# Designing a minibinder against Lentisphaera cytochrome c

A tryptophan on a helix of Lentisphaera cytochrome c offers a binder a broad aromatic surface. Beside it lie a leucine and a methionine, with charged side chains and a histidine-bearing loop nearby.

Target sequence: MKKNILLLSTLLFSCTSSEPNYHYKSVQIDEIMENMDEPTWLLNRMQKAKHPQKSDWLDQLHILQKESHDLIALNHPDTLFQDEAKRVAEAIDQFVANLPKMSLEERLDKWTFVKRSCDKCHEVYD

The starting minibinder, 83 residues long: MEESRRELDRLEYEARYGAKTVEEFEEVVRGIEEQVDYLLAKMDAFGDDEEDPNLQEAHALWVQAMALYLFAKKKLREARRRQ

Structure prediction before any mutation:
């Protein structure tokens, strides 16, 4: 009886550790990430070309901007996840706000930075 | 440009009405991706004159192809959810 009580207490401490937020709104998060994949693919094709105009970029960037803010609005309880989502949205917001005054060279360089911000979050949580 | 216009019209019909299965939607999306890349290459081949009517036409079709890509990918995601 003493052995069983001690063993049960040890198992309870070990078994109560969980990641309660692992699957938090995972269907909605997956849909947001899929919705970001399409404009990202198009922007990556534009990055390799010279004739796409700033308005063509803005059409796709506004989609990314909307989706990045929808991600924040889910209010993910993992504060690190939520902080990274806010950093990504801020990077997109700043790119959009600055785009009218960017040269082509600046646009391509700054877009690479936005992509790295997305990749950083994806490396941690994918 | 007339060949691309016809192909985009065909792909739009397939995305809206014709394709039913995930595999059919995947084929439609591949066709659109090919048109996006083809039209970007055509724009580059017309040179640097932004006032060239041929460049402007290719650009307009490319914008249509991008919009169709987003629509068709949405349809593909919906089809995958029904599986």
């Amino acid at each position: 009886m003493k052995k069983n009580i001690l063993l049960l207490s040890t198992l309870l401490f070990s078994c109560t550790s969980s990641e309660p937020n692992y699957h938090y709104k995972s269907v909605q998060i997956d849909e947001i990430m899929e919705n970001m994949d399409e404009p990202t693919w198009l922007l990556n094709r534009m990055q390799k070309a010279k004739h796409p105009q700033k308005s063509d970029w803005l059409d796709q960037l506004h989609i990314l901007q909307k989706e990045s803010h929808d991600l924040i609005a889910l209010n993910h309880p993992d504060t690190l996840f939520q902080d990274e989502a806010k950093r990504v949205a801020e990077a997109i917001d700043q790119f959009v706000a600055n785009l009218p005054k960017m040269s082509l060279e600046e646009r391509l360089d700054k877009w690479t930075f936005v992509k790295r911000s997305c990749d950083k979050c994806h490396e941690v949580y994918d | 440009m007339e060949e691309s216009r016809r192909e985009l019209d065909r792909l739009e019909y397939e995305a809206r009405y014709g394709a039913k299965t995930v595999e059919e939607f995947e084929e439609v999306v591949r066709g659109i991706e090919e048109q996006v890349d083809y039209l970007l290459a055509k724009m580059d081949a017309f040179g640097d004159d932004e006032e060239d009517p041929n460049l402007q036409e290719a650009h307009a079709l490319w914008v249509q192809a991008m919009a169709l890509y987003l629509f068709a990918k949405k349809k593909l995601r919906e089809a995958r959810r029904r599986q």

All structures and binding changes here are a computational model's predictions, not experimental observations.

The binder's helices 2 and 3 lie against target W41, L42 and M46. Helix 3 also reaches the acidic target residues E38 and D56, while the end of helix 2 and the following loop meet target H51. Each round makes substitutions in the template, the best design so far, and is compared with it. Substitutions come in pairs, so their individual effects usually remain uncertain.

## The target helix and the H51 loop

Round 1, L70E+K73I, comes out far behind in the prediction. Both positions are on helix 3. Binder L70 rests against target E38 and L42, whereas E70 finds no lasting partner, though I73 still touches E38. Adding a negative charge and removing a positive one beside a glutamate is plausibly unfavorable. The binder moves, losing its hydrogen bonds to the backbone of target H51.

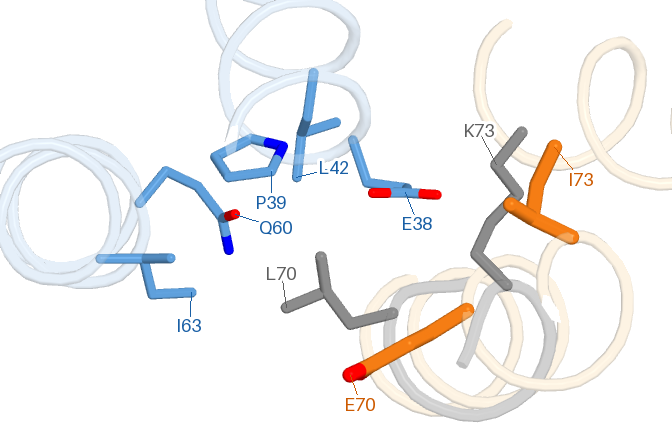
L70E and K73I near target E38, P39 and L42, with old side chains in gray, new ones in orange and target residues in blue. These views use one predicted model apiece and draw its polar contacts as dashes; the text goes by what most predictions agree on, which may be fewer bonds.

With L55F+M66L in round 2, predicted binding is much weaker. On helix 3, F55 only grazes target Q53, where L55 lay against H51. L66 keeps target L42 but loses M46, perhaps because branched leucine has less reach than methionine. The hydrogen bonds from binder M43 and E50 to target H51 also disappear.

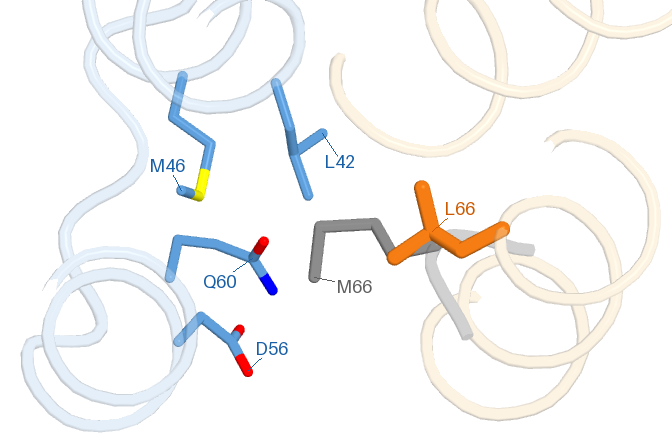
M66L with target L42, M46, D56 and Q60.

Round 3 brings G47A+Y69N, which is predicted to bind far worse. Binder Y69, on helix 3, spans target E38, W41 and L42. The small asparagine hydrogen-bonds to E38 but leaves both hydrophobic partners, probably a poor exchange. In the binder loop, A47 lacks the glycine's backbone hydrogen bond with target H51, and the binder settles differently.

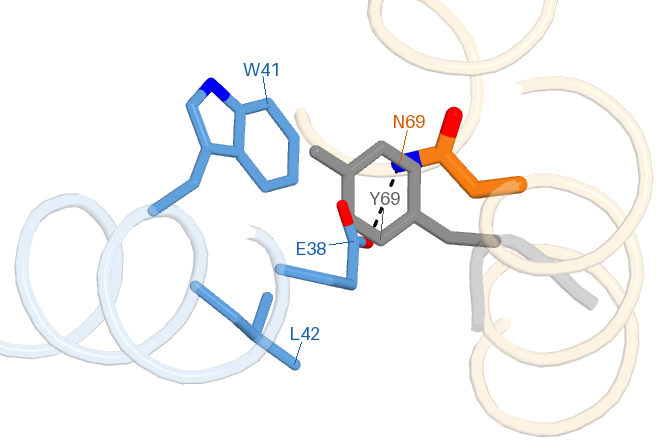
Y69N with target E38, W41 and L42.

E33Q+M43H, in round 4, comes out behind in the prediction. Both lie on helix 2, where Q33 touches target W41 just as the glutamate does. The visible change is at 43: methionine nestles against target H51 and makes a backbone hydrogen bond with it, while the stiffer, more polar histidine only brushes H51 and Q53. Binder E50 and L55 lose H51 too.

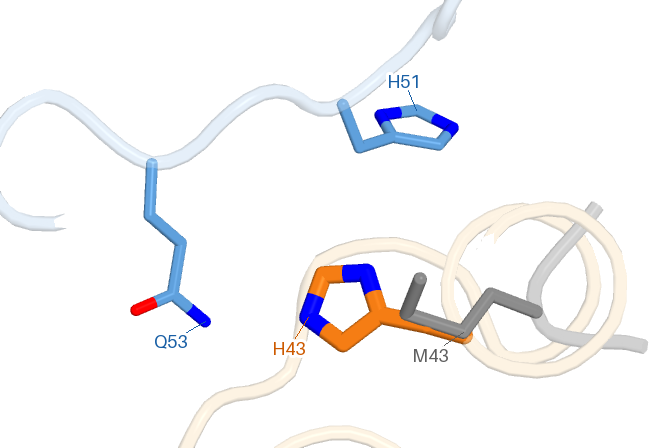
M43H with target H51 and Q53.

In round 5, E33P+E50F makes predicted binding much weaker. The model cannot place this variant reliably, so its contacts are unknown. Proline lacks the backbone NH that a helix relies on and may distort helix 2 beside target W41. Phenylalanine in the binder loop cannot reproduce the hydrogen bond from E50 to target H51.

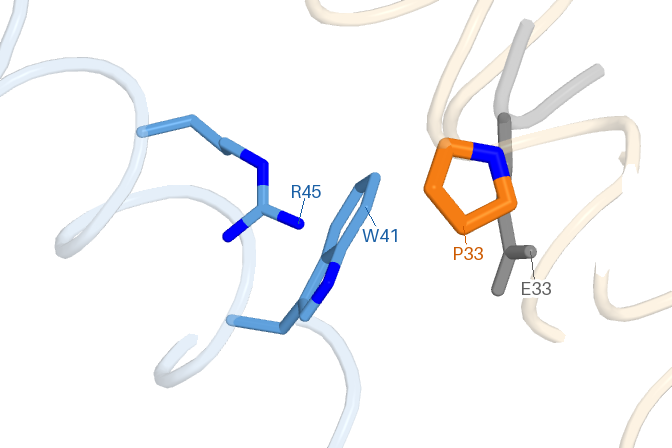
E33P with target W41 and R45.

Round 6, L70A+R81Q, is predicted to bind worse. Alanine scarcely reaches target E38 and loses L42, and the binder shifts. Farther along helix 3, R81 has only a glancing contact with target E31, and Q81 has none that persists. Since A70 adds no charge, the result suggests that the leucine's bulk is useful in itself.

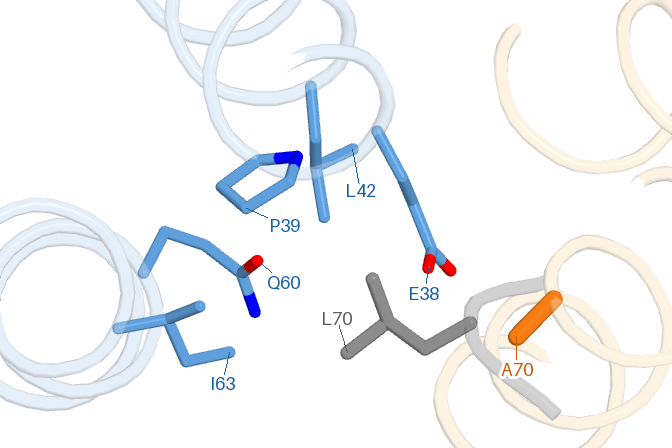
L70A with target E38, P39, L42, Q60 and I63.

## The polar edges and the M46 patch

The prediction puts round 7, E50T+R81Y, behind the template. Y81 gains a hydrogen bond to target E34, but the short T50 loses touch with the target. Binder L40 picks up contacts, while binder M43 and G47 lose their backbone hydrogen bonds to target H51 and binder D48 loses its salt bridge to target K50. The losses around the loop may outweigh the gains.

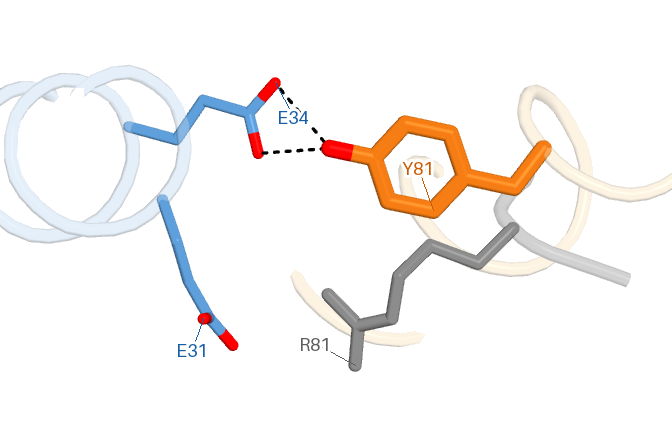
R81Y with target E31 and E34.

For D37E+R77Y in round 8, predicted binding is far weaker, and no dependable arrangement emerges. In the template, D37 on helix 2 forms a salt bridge with target R45. R77 on helix 3 forms one with target E38 and hydrogen-bonds to N35. Glutamate preserves the charge at 37, whereas tyrosine removes it at 77, making R77Y the likelier cause.

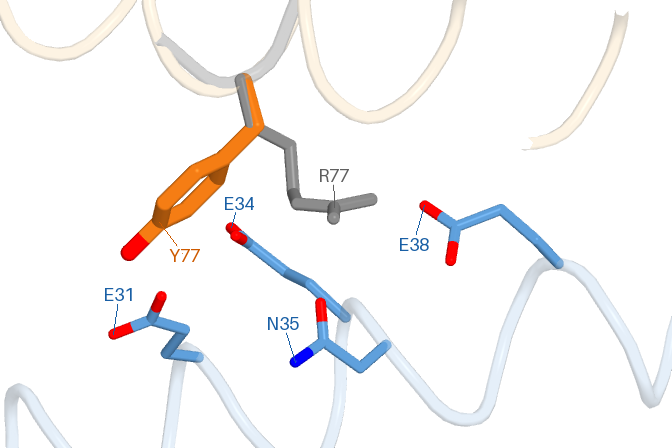
R77Y with target E31, E34, N35 and E38, the variant overlaid on the earlier design's pose.

Round 9, E50L+W62F, comes out ahead in the prediction and becomes the template. On helix 3, F62 retains the tryptophan's contacts with target M46 and D56 but gives up P52. L50 only skims target H51, so the glutamate's hydrogen bond is evidently dispensable here. Binder L40 and D44 now reach target A49, and D44 hydrogen-bonds to the backbone of target K50. The smaller ring may let helix 2 seat more closely, though either substitution could be responsible.

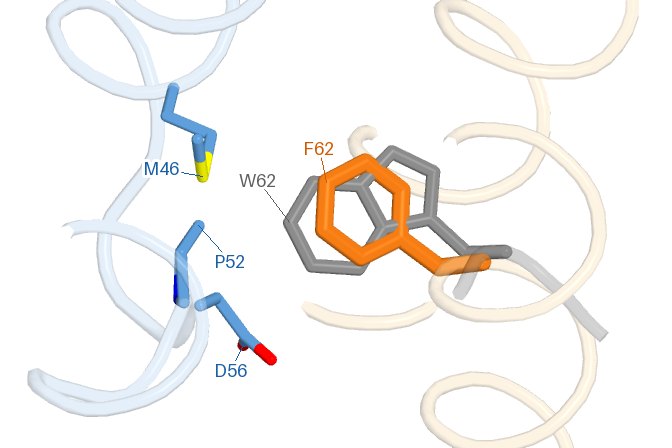
W62F with target M46, P52 and D56.

H59M+Y69F, in round 10, is predicted to bind much worse. Binder H59, on helix 3, touches target Q53 and hydrogen-bonds to D56, while methionine holds neither. F69 keeps the tyrosine's partners, target E38, W41 and L42. The binder slides, separating its V36 from target L42 and its M43 from target H51. This points toward H59 as a polar anchor, without excluding a role for the tyrosine hydroxyl.

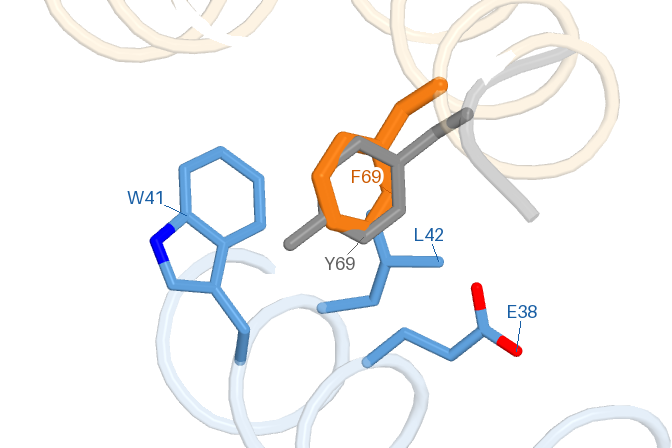
Y69F with target E38, W41 and L42.

## Around W41 and E38

Round 11 combines E33F+K73E and falls far behind in the prediction. The model gives no trustworthy complex. Phenylalanine could in principle stack against target W41, but it may be too bulky here. Meanwhile E73 replaces a lysine lying against target E38 with a like charge, a plausible source of repulsion.

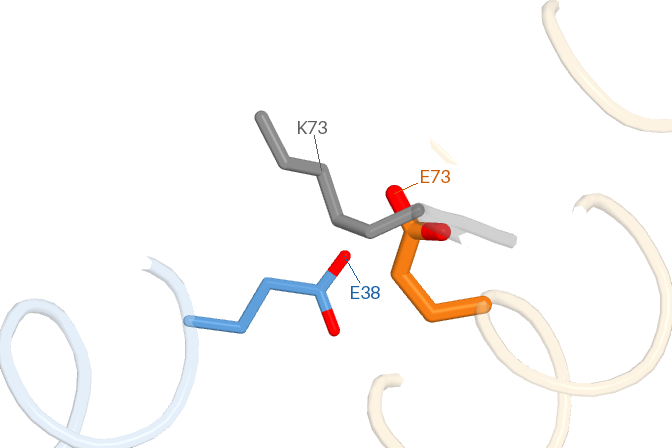
K73E with target E38.

Predicted binding is also far weaker for M43E+L70F in round 12, whose placement remains uncertain. Glutamate puts a charge where the nonpolar methionine meets target H51. Phenylalanine is hydrophobic like the leucine it replaces, but its rigid ring may not fit beside target E38 and L42.

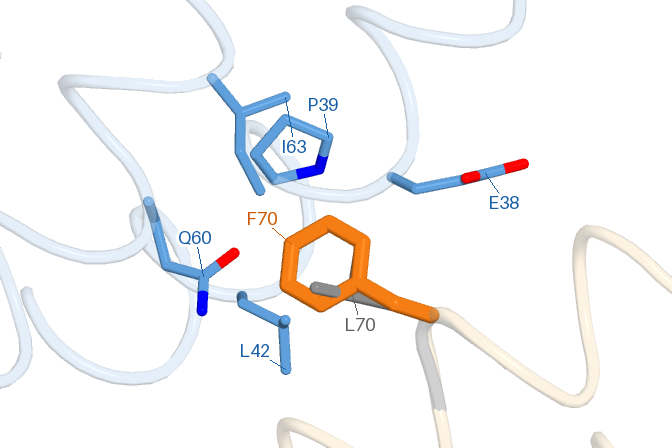
L70F with target E38, P39, L42, Q60 and I63, the variant overlaid on the earlier design's pose.

Round 13, E33A+D37L, comes out about level in the prediction, and the template stays. Even the small A33 touches target W41. L37 gives up the salt bridge with target R45 and instead lies against R45 and W41. Arginine has a hydrocarbon stretch below its charged tip, so nonpolar contact may compensate for the lost charge pair.

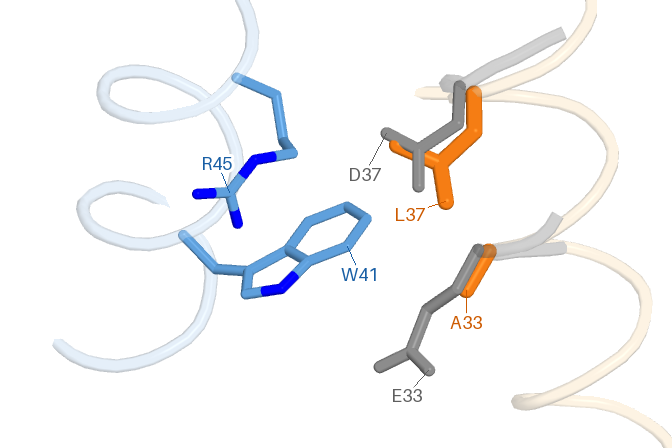
D37L and E33A with target W41 and R45.

E33R+R81S, in round 14, is predicted to bind far worse. R33 still touches target W41. Binder R81 forms a salt bridge with target E34 in this template, and serine is too short to replace it. That loss may contribute, as may the charge reversal at 33, but the contacts do not fully explain so large a drop.

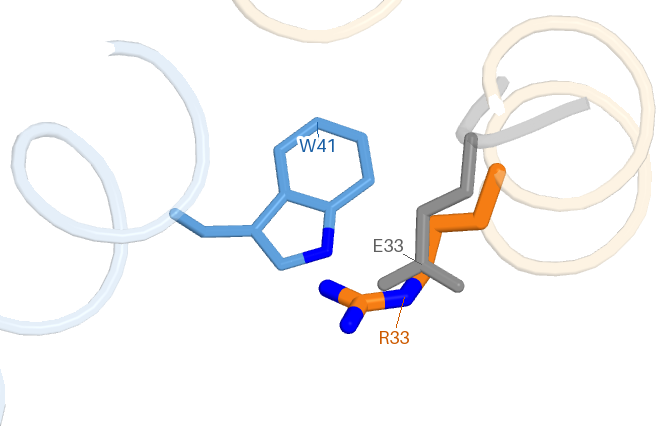
E33R with target W41.

## From D56 and Q60 across the interface

With E33Q+M66Q in round 15, predicted binding is stronger, and this design becomes the template. Q33 stays against target W41. In the previous template, binder M66 touches target L42, M46, D56 and Q60. Glutamine loses M46 but keeps L42 and hydrogen-bonds to D56 and Q60, so its amide appears to suit this border between nonpolar and polar surface. Binder L40 gains target H51, while binder D44 loses the contacts gained in round 9. M66Q is the more obvious explanation, although E33Q, also present in round 4, is never tested alone.

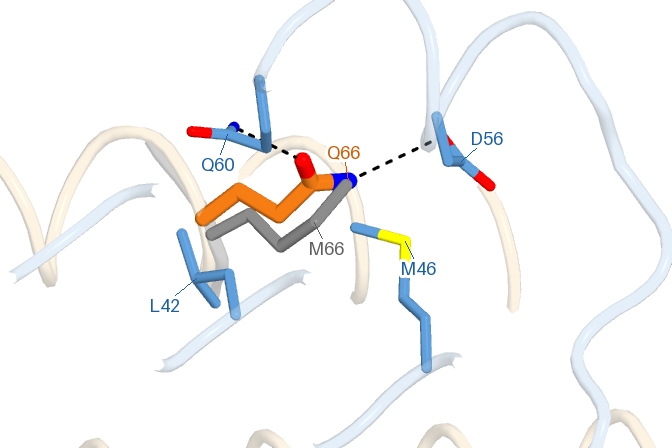
M66Q with target L42, M46, D56 and Q60.

Round 16, H59N+F62Y, lands far behind in the prediction, with no reliable placement. In the template, H59 hydrogen-bonds to target Q53 and D56, and the shorter asparagine may not reach them. Tyrosine adds a hydroxyl where F62 meets target M46 and D56, which could crowd the site or bury an unpaired polar group.

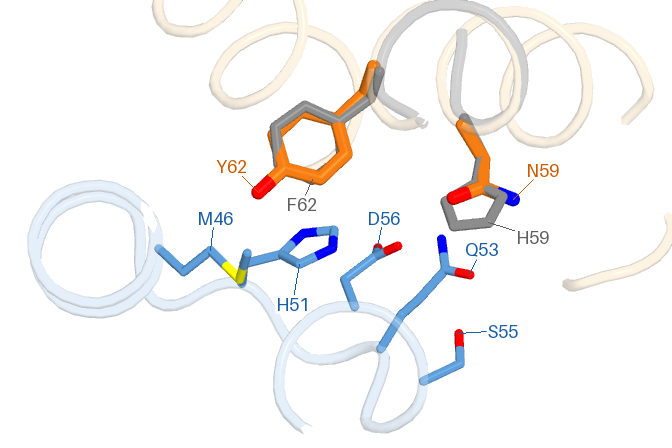
F62Y and H59N with target M46, H51, Q53, S55 and D56, the variant overlaid on the earlier design's pose.

For L55R+R77E in round 17, predicted binding is much weaker. R55 gains a salt bridge to target D56, where leucine merely brushed Q53. However, binder R77 pairs with target E34 and E38, and E77 instead places a negative charge close to E34. The binder shifts, and its L40 and M43 leave target H51. The repulsion and lost charge pairs probably outweigh the new bridge.

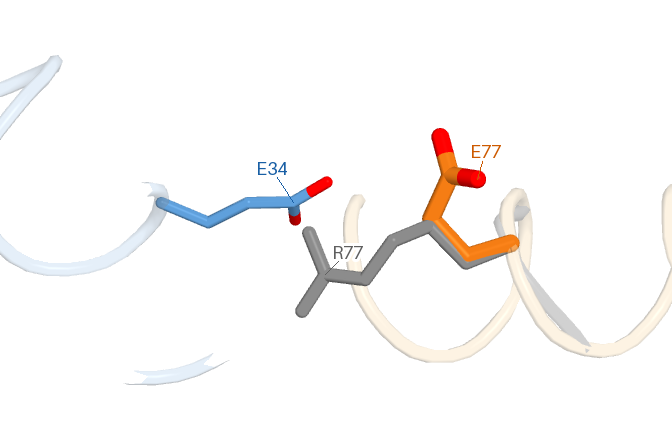
R77E with target E34, the old binder overlaid on the new pose.

Round 18, L40Q+L70N, is predicted to bind much worse, and the model cannot settle on a binding position. Binder L40, on helix 2, sits among target R45, M46, A49 and H51, while L70 rests against E38. Both substitutions replace a leucine with a polar amide, which probably costs hydrophobic contact. An amide pays off only if suitable hydrogen-bonding partners are within reach.

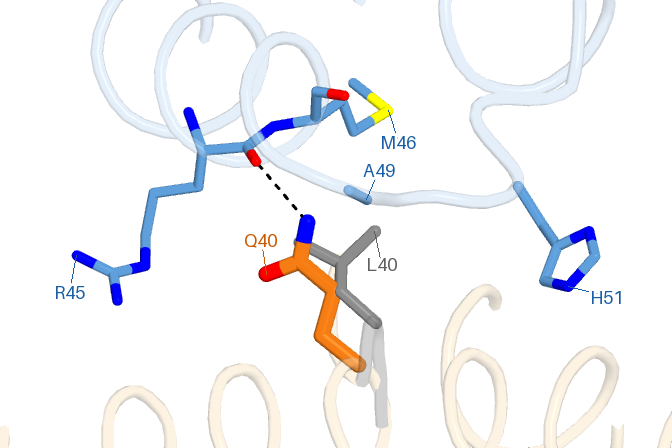
L40Q with target R45, M46, A49 and H51.

## The resulting design

The best design comes from round 15 and carries E33Q+E50L+W62F+M66Q. It is predicted to bind far better than the starting design, and its interface is modelled with confidence.

Its sequence: MEESRRELDRLEYEARYGAKTVEEFEEVVRGIQEQVDYLLAKMDAFGDDLEDPNLQEAHALFVQAQALYLFAKKKLREARRRQ

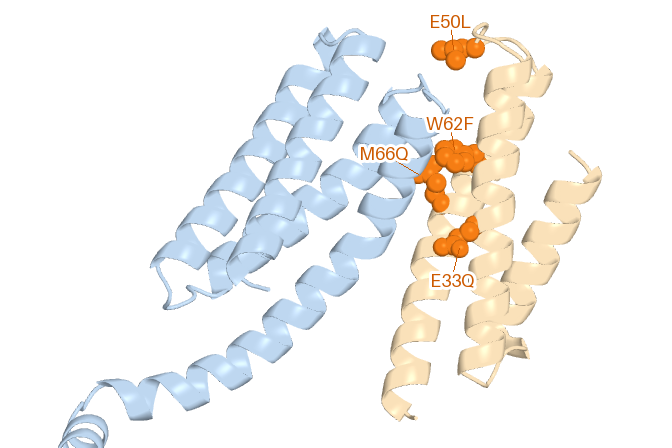
The whole final complex, with the target in pale blue, the binder in pale orange and side chains that differ from the start as orange spheres.

## What this target wants from a binder

The predictions favor a nonpolar center with well-matched polar edges. Binder V36 and Y69 cover target W41 and L42, while binder L40 and F62 meet target M46, and binder M43 lies against target H51. They favor keeping leucine at 40 and 70, methionine at 43, tyrosine at 69 and a plain phenyl ring at 62. Every pair that replaces L70 falls behind, whether the replacement is smaller, larger or polar.

At the edge formed by target Q53, D56 and Q60, the favored side chains are long enough to reach and able to hydrogen-bond: histidine at 59 and glutamine at 66. Facing target E34 and E38, the predictions favor positive charges at binder 73, 77 and possibly 81.

There is some freedom elsewhere. Binder position 33 accommodates glutamate, glutamine or alanine, position 37 takes aspartate or, alongside A33, leucine, and position 50 accepts leucine in the company of F62.

The predictions argue against acidic residues facing target E34 and E38, proline in helix 2, and trading broad hydrophobic contact for an isolated hydrogen bond. Because every round changes a pair of residues, these position-by-position preferences remain inferences.